Mutations in a nanobody directed at a Chitinophagaceae restriction endonuclease

The site on this Chitinophagaceae restriction endonuclease posed a problem of mixed chemistry. Its helices, strands and loops placed aromatic and aliphatic side chains among both acidic and basic ones, so a binder had to cover nonpolar surface while leaving charged groups either paired or in contact with water. The binder was a 122-residue nanobody (VHH). All structures and all changes in binding were predicted, not measured.

Target sequence: MAVSDKIQLKHPAGKNAPKISVKTYELFKTAITQILTQTPLITYSDLADKVSEYIRDNRSDFFGSVEWFTVTVKQHLESEGIIETIIENGRKMHKLV

Starting nanobody: QVQLQESGGGLVQAGGSLRLSCAASGNVADDWAMGWYRQAPGKEREFVASIFWRYSTDYADSVKGRFTISRDNAKNTVYLQMNSLKPEDTAVYYCAVIDPPRLRSPSSVEYWGQGTQVTVSS

Structure prediction before any mutation:
């Protein structure tokens, strides 16, 4: 069996992005997409707060920086065309495509 | 565009403390981090500390436990409290706005400040 339990992430500007575990990637992808389904247009800081709530409510054993993983996975989803970032009134806003 | 202005540098004896401030003008995006790098004579610019909009922090091992980064989002200002200073901390300290995820890489910096000199005498 392939031993790859990690996913290589992408950055929307082509910058160097990390590999993270598939388990962690799926957790944050699920959180982000569920939140964006319920709140279709959101700032990053509000998204990060809601992801923190999701992690607390669904996976109390997660250790690590919720902010770092949220932005890192969000950037990957932008690179995949799943999330779009737009500017409204001078602020970045995030939505599902 | 973002402009960054550092203050609070100076000369201090070993064991002393300094507090650096960095005021940002313009809109710093809430998905970016802010932080500090430093450059000692004859060395490359190195990561010191970073802080996200929602206050998650990271520190270089050489300063952990001695330096504390903080931010005031209402003032668009980030601070570096430097305690137990050593001569090895002598450097120009640069404020930075950083595009994650590679917080420790200078290539991730979107905007640099002009730098403030910190000199620690023995």
């Amino acid at each position: 069996m392939a031993v790859s339990d990690k996913i290589q992430l992408k950055h929307p500007a082509g910058k160097n992005a990390p590999k993270i575990s598939v388990k962690t990637y799926e957790l944050f992808k699920t959180a982000i997409t569920q939140i964006l389904t319920q709140t279709p247009l959101i700032t990053y800081s509000d998204l990060a707060d809601k992801v923190s709530e999701y992690i607390r409510d669904n996976r109390s054993d997660f250790f690590g920086s919720v902010e770092w993983f949220t932005v890192t996975v969000k950037q990957h989803l932008e690179s995949e065309g799943i999330i779009e970032t737009i500017i409204e009134n001078g602020r970045k806003m995030h939505k599902l495509v | 565009q973002v402009q960054l202005q550092e203050s609070g540098g100076g000369l201090v004896q070993a064991g002393g403390s300094l507090r650096l401030s960095c005021a940002a003008s313009g809109n710093v995006a809430d998905d970016w981090a802010m932080g500090w790098y430093r450059q000692a004579p004859g060395k490359e610019r190195e990561f010191v500390a970073s802080i996200f909009w929602r206050y998650s922090t990271d520190y270089a091992d050489s300063v952990k436990g001695r330096f504390t980064i903080s931010r005031d989002n209402a003032k668009n200002t980030v601070y570096l409290q430097m305690n137990s200073l050593k001569p090895e901390d002598t450097a120009v300290y640069y404020c930075a706005v950083i595009d994650p995820p590679r917080l420790r890489s200078p290539s991730s910096v979107e905007y640099w400040g002009q730098g403030t000199q910190v000199t620690v005498s023995s």

Residues were numbered sequentially along each chain, not by an antibody scheme. In the starting model, all three of the nanobody's binding loops met the target: CDR1 near Tyr44, Ser45 and two lysines, CDR2 around Glu67, and CDR3 between the loop bearing Pro18 and the helix bearing Trp68. Each design carried one nanobody mutation and was compared with its parent, the best design up to that point.

Design 1. P101Y replaced a CDR3 proline that lay against the target's Ala17, Pro18, Trp68 and Thr72 and hydrogen-bonded to Trp68 through its backbone. Predicted affinity decreased sharply. The nanobody could not be placed reliably on the target, perhaps because tyrosine was too large for the space that proline filled.

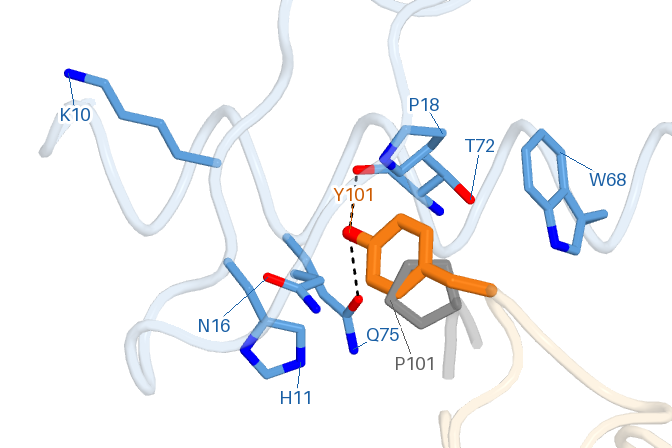
P101Y, with the old side chain in gray, the new one in orange, and target residues including Pro18, Trp68 and Thr72 in blue. Here and below, any dashes link polar atoms that lie close in one sampled model; the text follows the consensus of the predictions, so the two can differ.

Design 2. P101K put lysine in place of the same proline, between the target's Pro18 and Trp68. Again there was a large decrease in predicted affinity, and no dependable model of the complex emerged. A long, flexible, charged side chain was probably a poor substitute for a compact ring in these largely nonpolar surroundings.

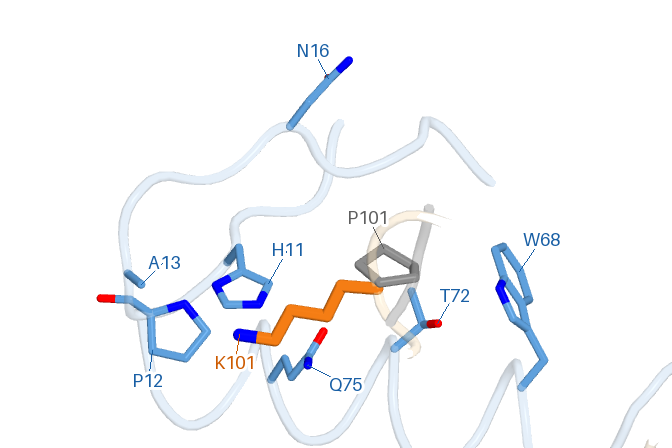
P101K, laid onto the parent's pose, with target residues including His11, Trp68 and Thr72.

Design 3. R54N shortened a CDR2 arginine that touched the target's Ser45 and Glu67, formed a salt bridge with Asp49 and made a backbone hydrogen bond to Glu67. Predicted affinity fell steeply, and the binding geometry became uncertain. Asparagine presumably lacked both the reach and the charge to pair with the target's aspartate.

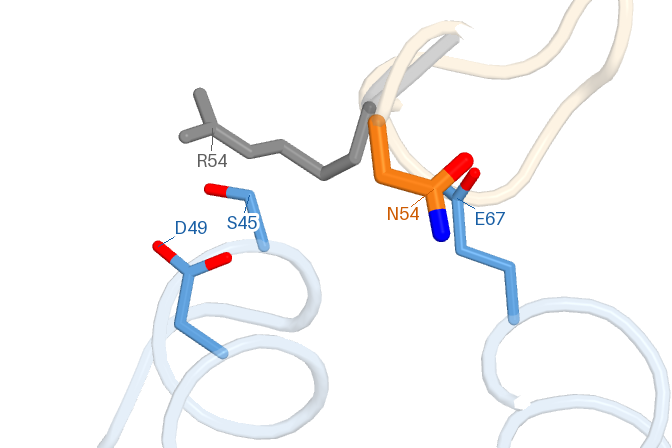
R54N, laid onto the parent's pose, with target residues Ser45, Asp49 and Glu67.

Design 4. R54G removed altogether the side chain that paired with the target's Asp49. The decrease in predicted affinity was large. Glycine kept only the backbone hydrogen bond to the target's Glu67, and CDR3 contacts shifted, with binder Asp99 losing its salt bridge to target Lys15. The main-chain bond apparently could not make up for the missing arginine side chain.

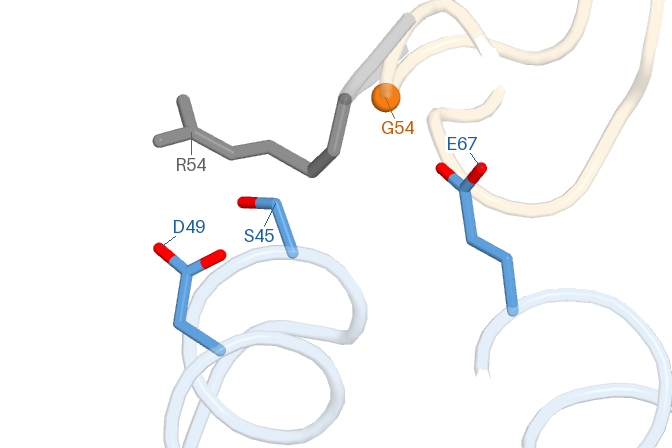
R54G beside target residues Ser45, Asp49 and Glu67.

Design 5. W53H exchanged a CDR2 tryptophan that only grazed the target's Ser45 and Glu67. Predicted affinity decreased greatly. Histidine sat more closely against those residues and target Ala48, but binder Phe52 lost contact with target Trp68, and binder Asp30 and Arg54 no longer packed against target Ser45. The tryptophan may have held its neighbours in position despite making little contact itself.

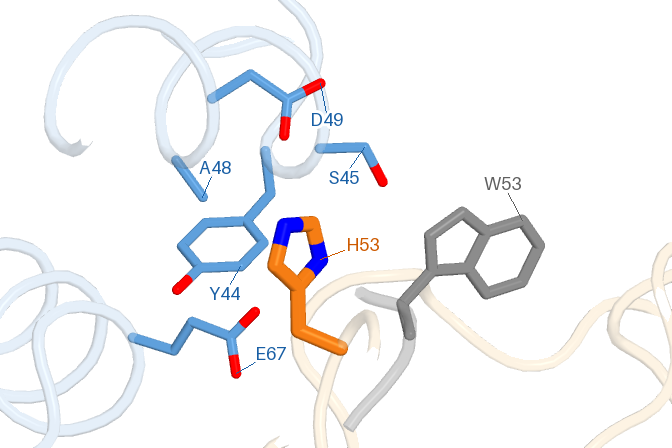
W53H with target residues including Ser45, Ala48 and Glu67.

Design 6. A29Y enlarged a CDR1 alanine that rested against the target's Lys92. Predicted affinity increased, and this design became the parent. Tyrosine kept that contact and also reached the target's Ile87. Its ring probably covered nonpolar surface on the isoleucine and the lysine's hydrocarbon stem that a methyl group could not span.

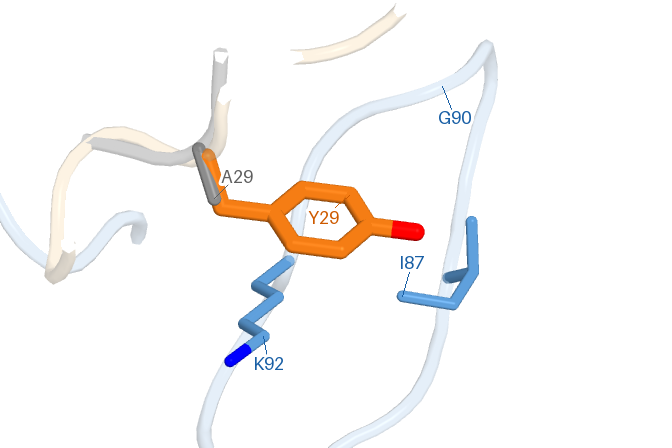
A29Y with target residues Ile87, Gly90 and Lys92.

Design 7. P101V, made in the new parent, put valine where the CDR3 proline met the target's Ala17, Pro18, Trp68 and Thr72. A large decrease in predicted affinity followed. Valine retained the backbone hydrogen bond but packed only against Pro18 and Thr72, and CDR2 contacts were rearranged. Small size and nonpolar character thus seemed insufficient without proline's shape or its restraint on the backbone.

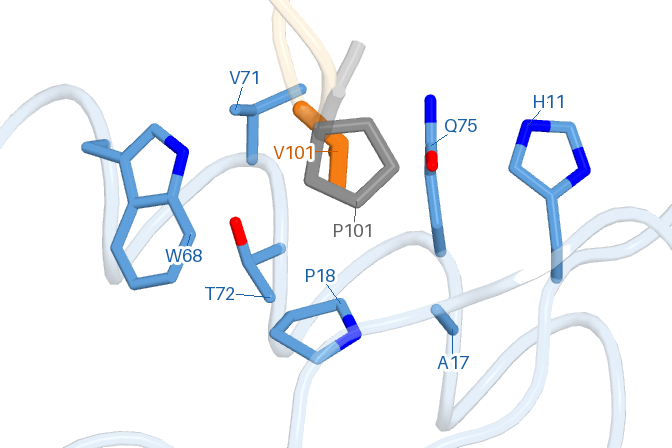
P101V among target residues including Ala17, Pro18, Trp68 and Thr72.

Design 8. R102V replaced a CDR3 arginine that touched the target's Asn16 and hydrogen-bonded to the backbone of Ala17. Predicted affinity was essentially unchanged, and the parent was retained. Valine preserved the Asn16 contact without the hydrogen bond, which may have contributed little or been offset by a new salt bridge from binder Arg54 to target Asp46.

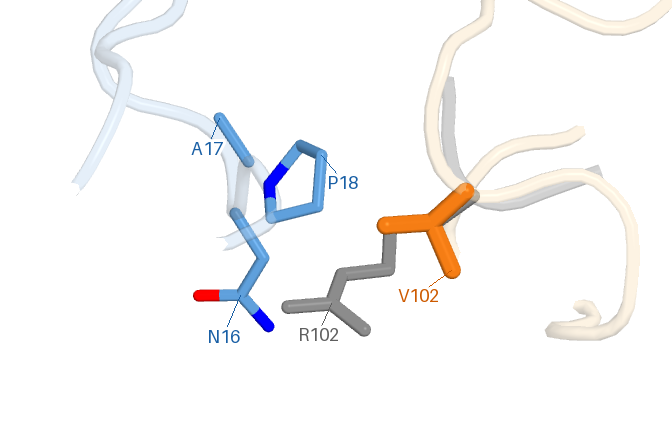
R102V beside target residues Asn16, Ala17 and Pro18.

Design 9. P101L introduced leucine at the proline enclosed by the target's Ala17, Pro18, Trp68 and Thr72. Predicted affinity dropped far below the parent's. Leucine lost all those contacts and met the target's His11 and Lys15 instead, while binder Pro100 and Arg102 lost hydrogen bonds. The longer side chain appeared to displace this part of CDR3.

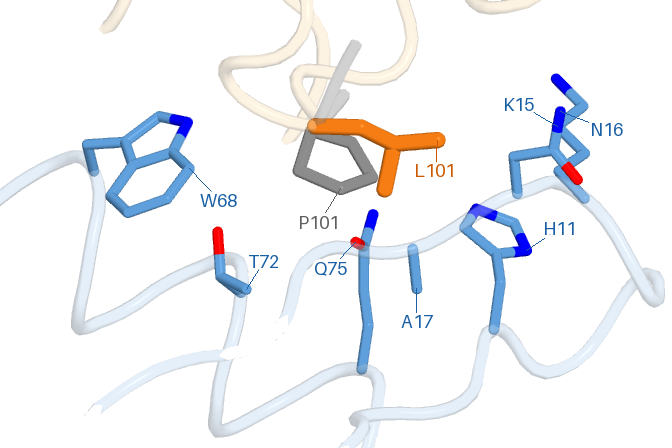
P101L with target residues including His11, Lys15, Trp68 and Thr72.

Design 10. N27L substituted leucine for a CDR1 asparagine lying against the target's Gly90. Predicted affinity decreased sharply. Leucine still touched that glycine, so the local contacts did not explain the result. In CDR3, binder Pro101 lost packing against target Trp68 and Thr72, which suggested an indirect effect on how the nanobody sat.

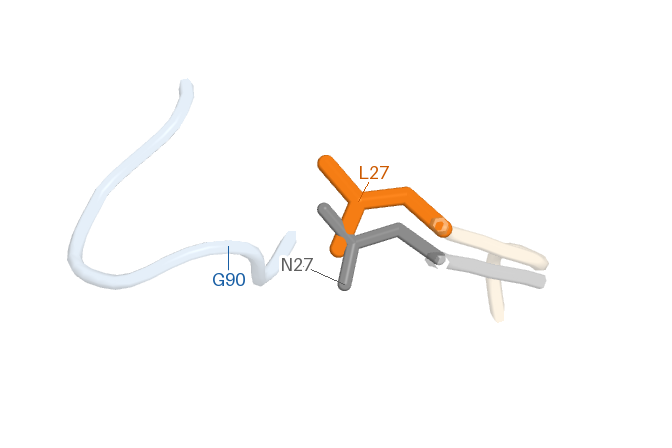
N27L next to target residue Gly90.

Design 11. E110Y replaced the CDR3 glutamate that formed a salt bridge with the target's Lys15. The mutation decreased predicted affinity. Tyrosine made only glancing contact with the lysine, and loss of the charge pair was the likely cause.

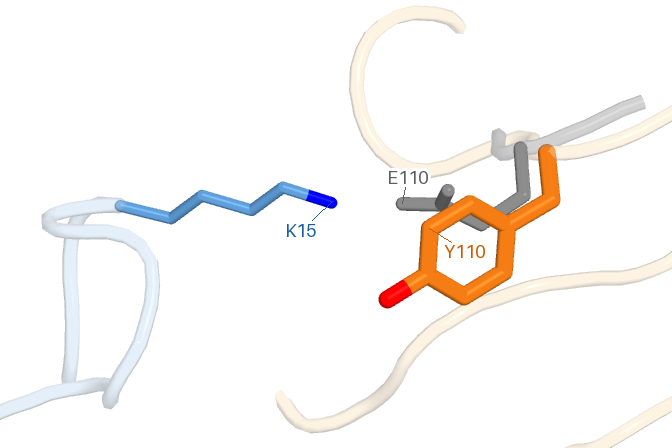
E110Y next to target residue Lys15.

Design 12. Y29Q exchanged the CDR1 tyrosine that covered the target's Ile87 and Lys92. Predicted affinity held steady, and the tyrosine was kept. Glutamine lost Ile87 but still lay along Lys92 and hydrogen-bonded to the target backbone at Gly90 and Lys92. These polar bonds apparently compensated for the lost ring packing.

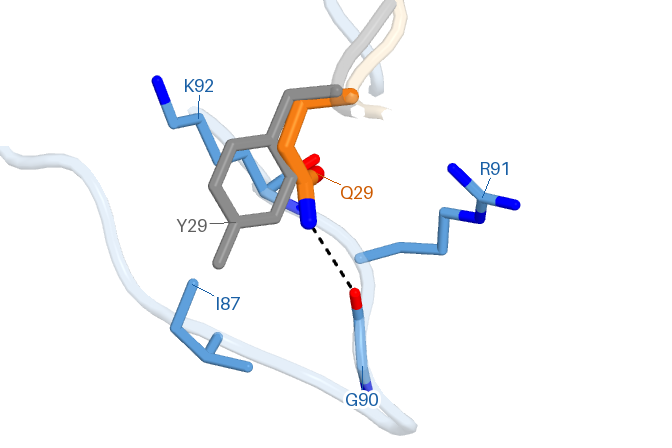
Y29Q with target residues Ile87, Gly90, Arg91 and Lys92.

Design 13. S56D placed a negative charge at a CDR2 serine that touched and hydrogen-bonded to the target's Glu67. No appreciable change in predicted affinity resulted, and the mutation was not carried forward. Aspartate bonded to the target's Ser65 and the backbone of Val66 and Glu67, but repulsion from the nearby Glu67 carboxylate may have cancelled the benefit.

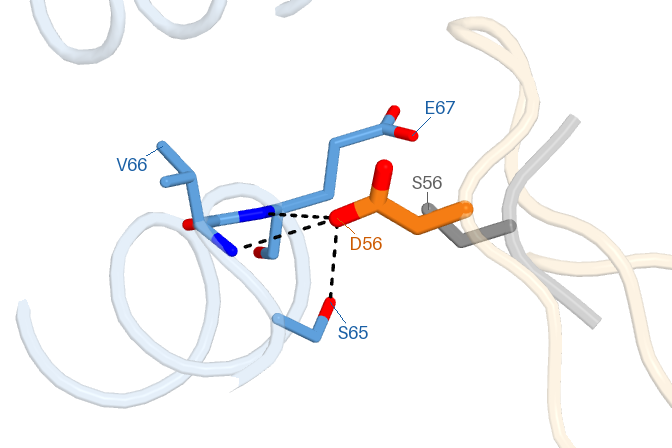
S56D beside target residues Ser65, Val66 and Glu67.

Design 14. Y29T put a short, branched side chain where the CDR1 tyrosine spanned the target's Ile87 and Lys92. Predicted affinity decreased by a wide margin. Threonine touched only Lys92, as alanine had, and was probably too short to supply either tyrosine's packing or glutamine's hydrogen bonds.

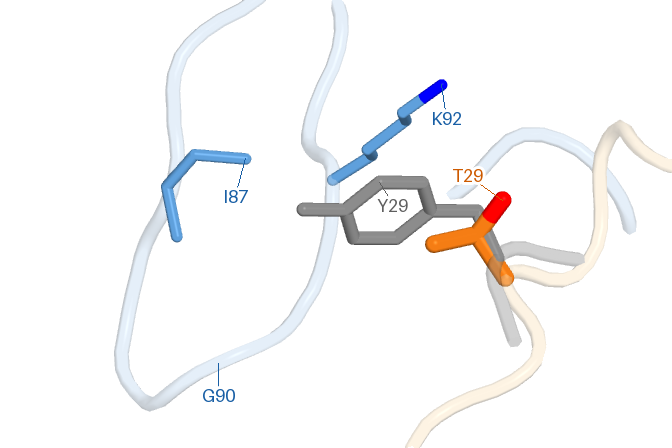
Y29T with target residues Ile87, Gly90 and Lys92.

Design 15. R102F introduced an aromatic ring at the CDR3 arginine that met the target's Asn16 and the backbone of Ala17. Predicted affinity stayed about level, leaving the parent in place. Phenylalanine lay across the target's Asn16, Ala17 and Pro18, with mixed gains and losses elsewhere. Together with R102V, this suggested that the position did not require a charge.

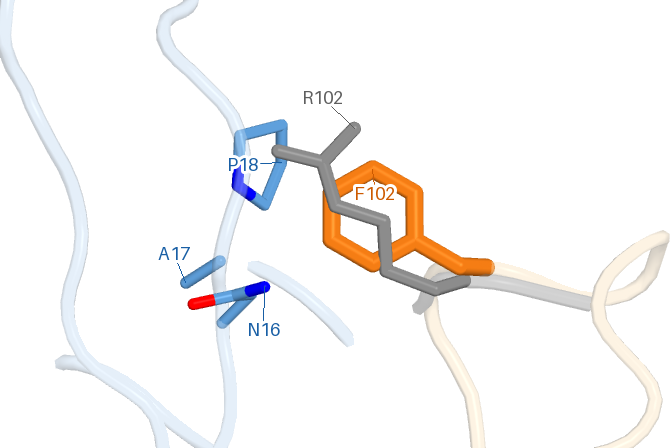
R102F beside target residues Asn16, Ala17 and Pro18.

Design 16. L103W enlarged a CDR3 leucine that leaned on the target's Trp68. Predicted affinity decreased. The new tryptophan still touched Trp68, but binder Phe52 no longer did, and binder Arg54 and Ser56 lost hydrogen bonds to target Glu67, although Arg54 gained a salt bridge there. The bulkier ring may have crowded CDR2.

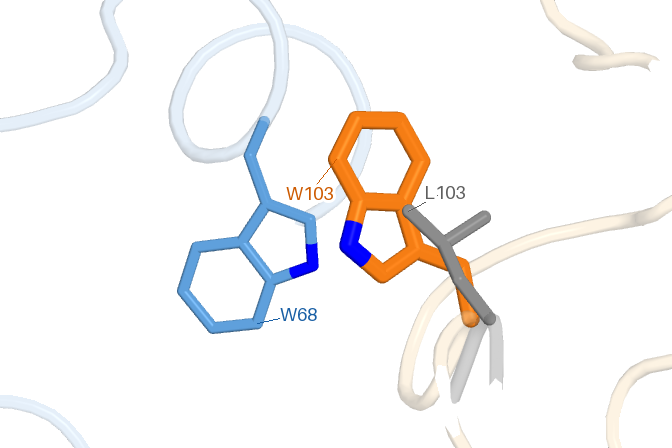
L103W next to target residue Trp68.

Design 17. R54G was made again, now in the Tyr29 parent, where the arginine touched the target's Ser45, Ala48 and Glu67 and paired with Asp49. The result was a decrease in predicted affinity. Only the backbone hydrogen bond to Glu67 survived at this position, again pointing to the value of the side chain's charge and packing.

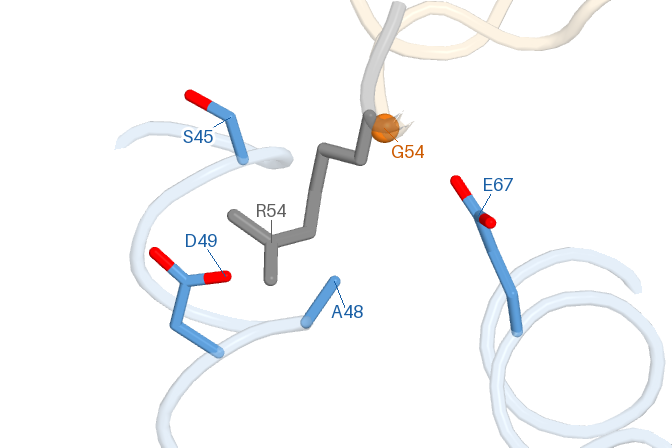
R54G with target residues Ser45, Ala48, Asp49 and Glu67.

Design 18. D30T replaced a CDR1 aspartate that lay against the target's Tyr44 and Ser45 and hydrogen-bonded to both the side chain and backbone of Ser45. Predicted affinity was about that of the parent, which was retained. Threonine scarcely reached either residue, while binder Asp31 gained contact with target Val71. The aspartate's bonds may have done little more than repay the cost of taking its charge out of water.

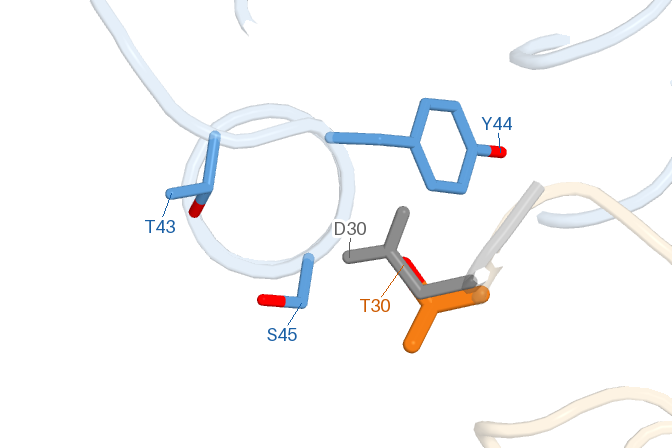
D30T with target residues Thr43, Tyr44 and Ser45.

Design 19. D30R reversed the charge of the same aspartate beside the target's Tyr44 and Ser45. Predicted affinity increased, and the mutation was kept. Arginine hydrogen-bonded to Ser45, and binder Asp31 again reached target Val71, a contact that had brought no net gain with threonine. The positive charge may have suited the target's nearby Asp46 and Asp49, although the new arginine formed no salt bridge and the contacts alone did not explain the increase.

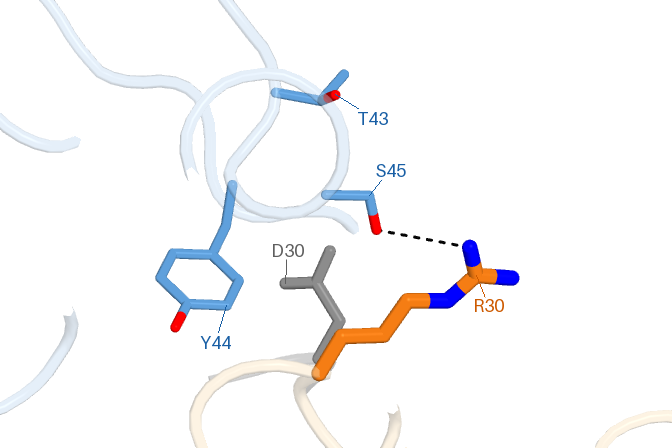
D30R with target residues Thr43, Tyr44 and Ser45.

Design 19, carrying A29Y and D30R, was the best overall. Its predicted affinity was far higher than that of the starting nanobody, and its interface was modelled with confidence.

Final nanobody: QVQLQESGGGLVQAGGSLRLSCAASGNVYRDWAMGWYRQAPGKEREFVASIFWRYSTDYADSVKGRFTISRDNAKNTVYLQMNSLKPEDTAVYYCAVIDPPRLRSPSSVEYWGQGTQVTVSS

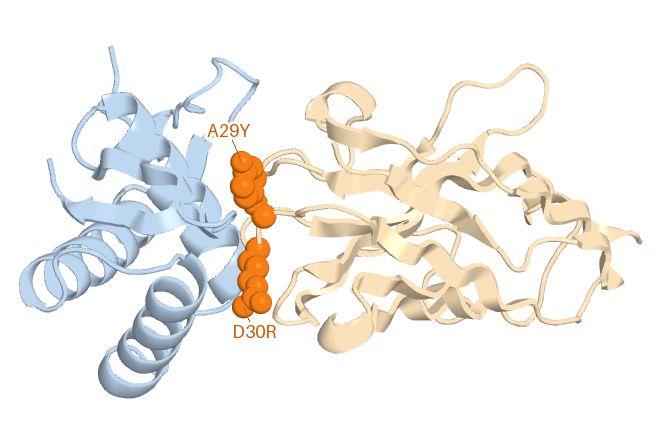
The whole final complex, with the target in pale blue, the binder in pale orange and the side chains changed by A29Y and D30R as orange spheres.

The predictions favored a binder with proline at position 101, seated between the target's Pro18 and Trp68, and with charge pairs from binder Arg54 to target Asp49 and from binder Glu110 to target Lys15. At binder position 29 they favored a side chain long enough to do more than touch the target's Lys92, either tyrosine for packing or glutamine for hydrogen bonds to the backbone. At position 30, arginine was preferred to aspartate or threonine. The binder's Asp31, Phe52, Asp99 and Pro100 also supported the modelled interface through salt bridges, packing and hydrogen bonds, but were never mutated.

Binder position 102 tolerated valine or phenylalanine, and position 56 tolerated aspartate. The predictions argued against replacing the binder's Pro101, removing either of the tested charge pairs, placing a short side chain at position 29 or enlarging Leu103 to tryptophan. They also favored keeping the binder's Asn27 and Trp53, where sparse contact with the target did not mean that a residue could be freely exchanged.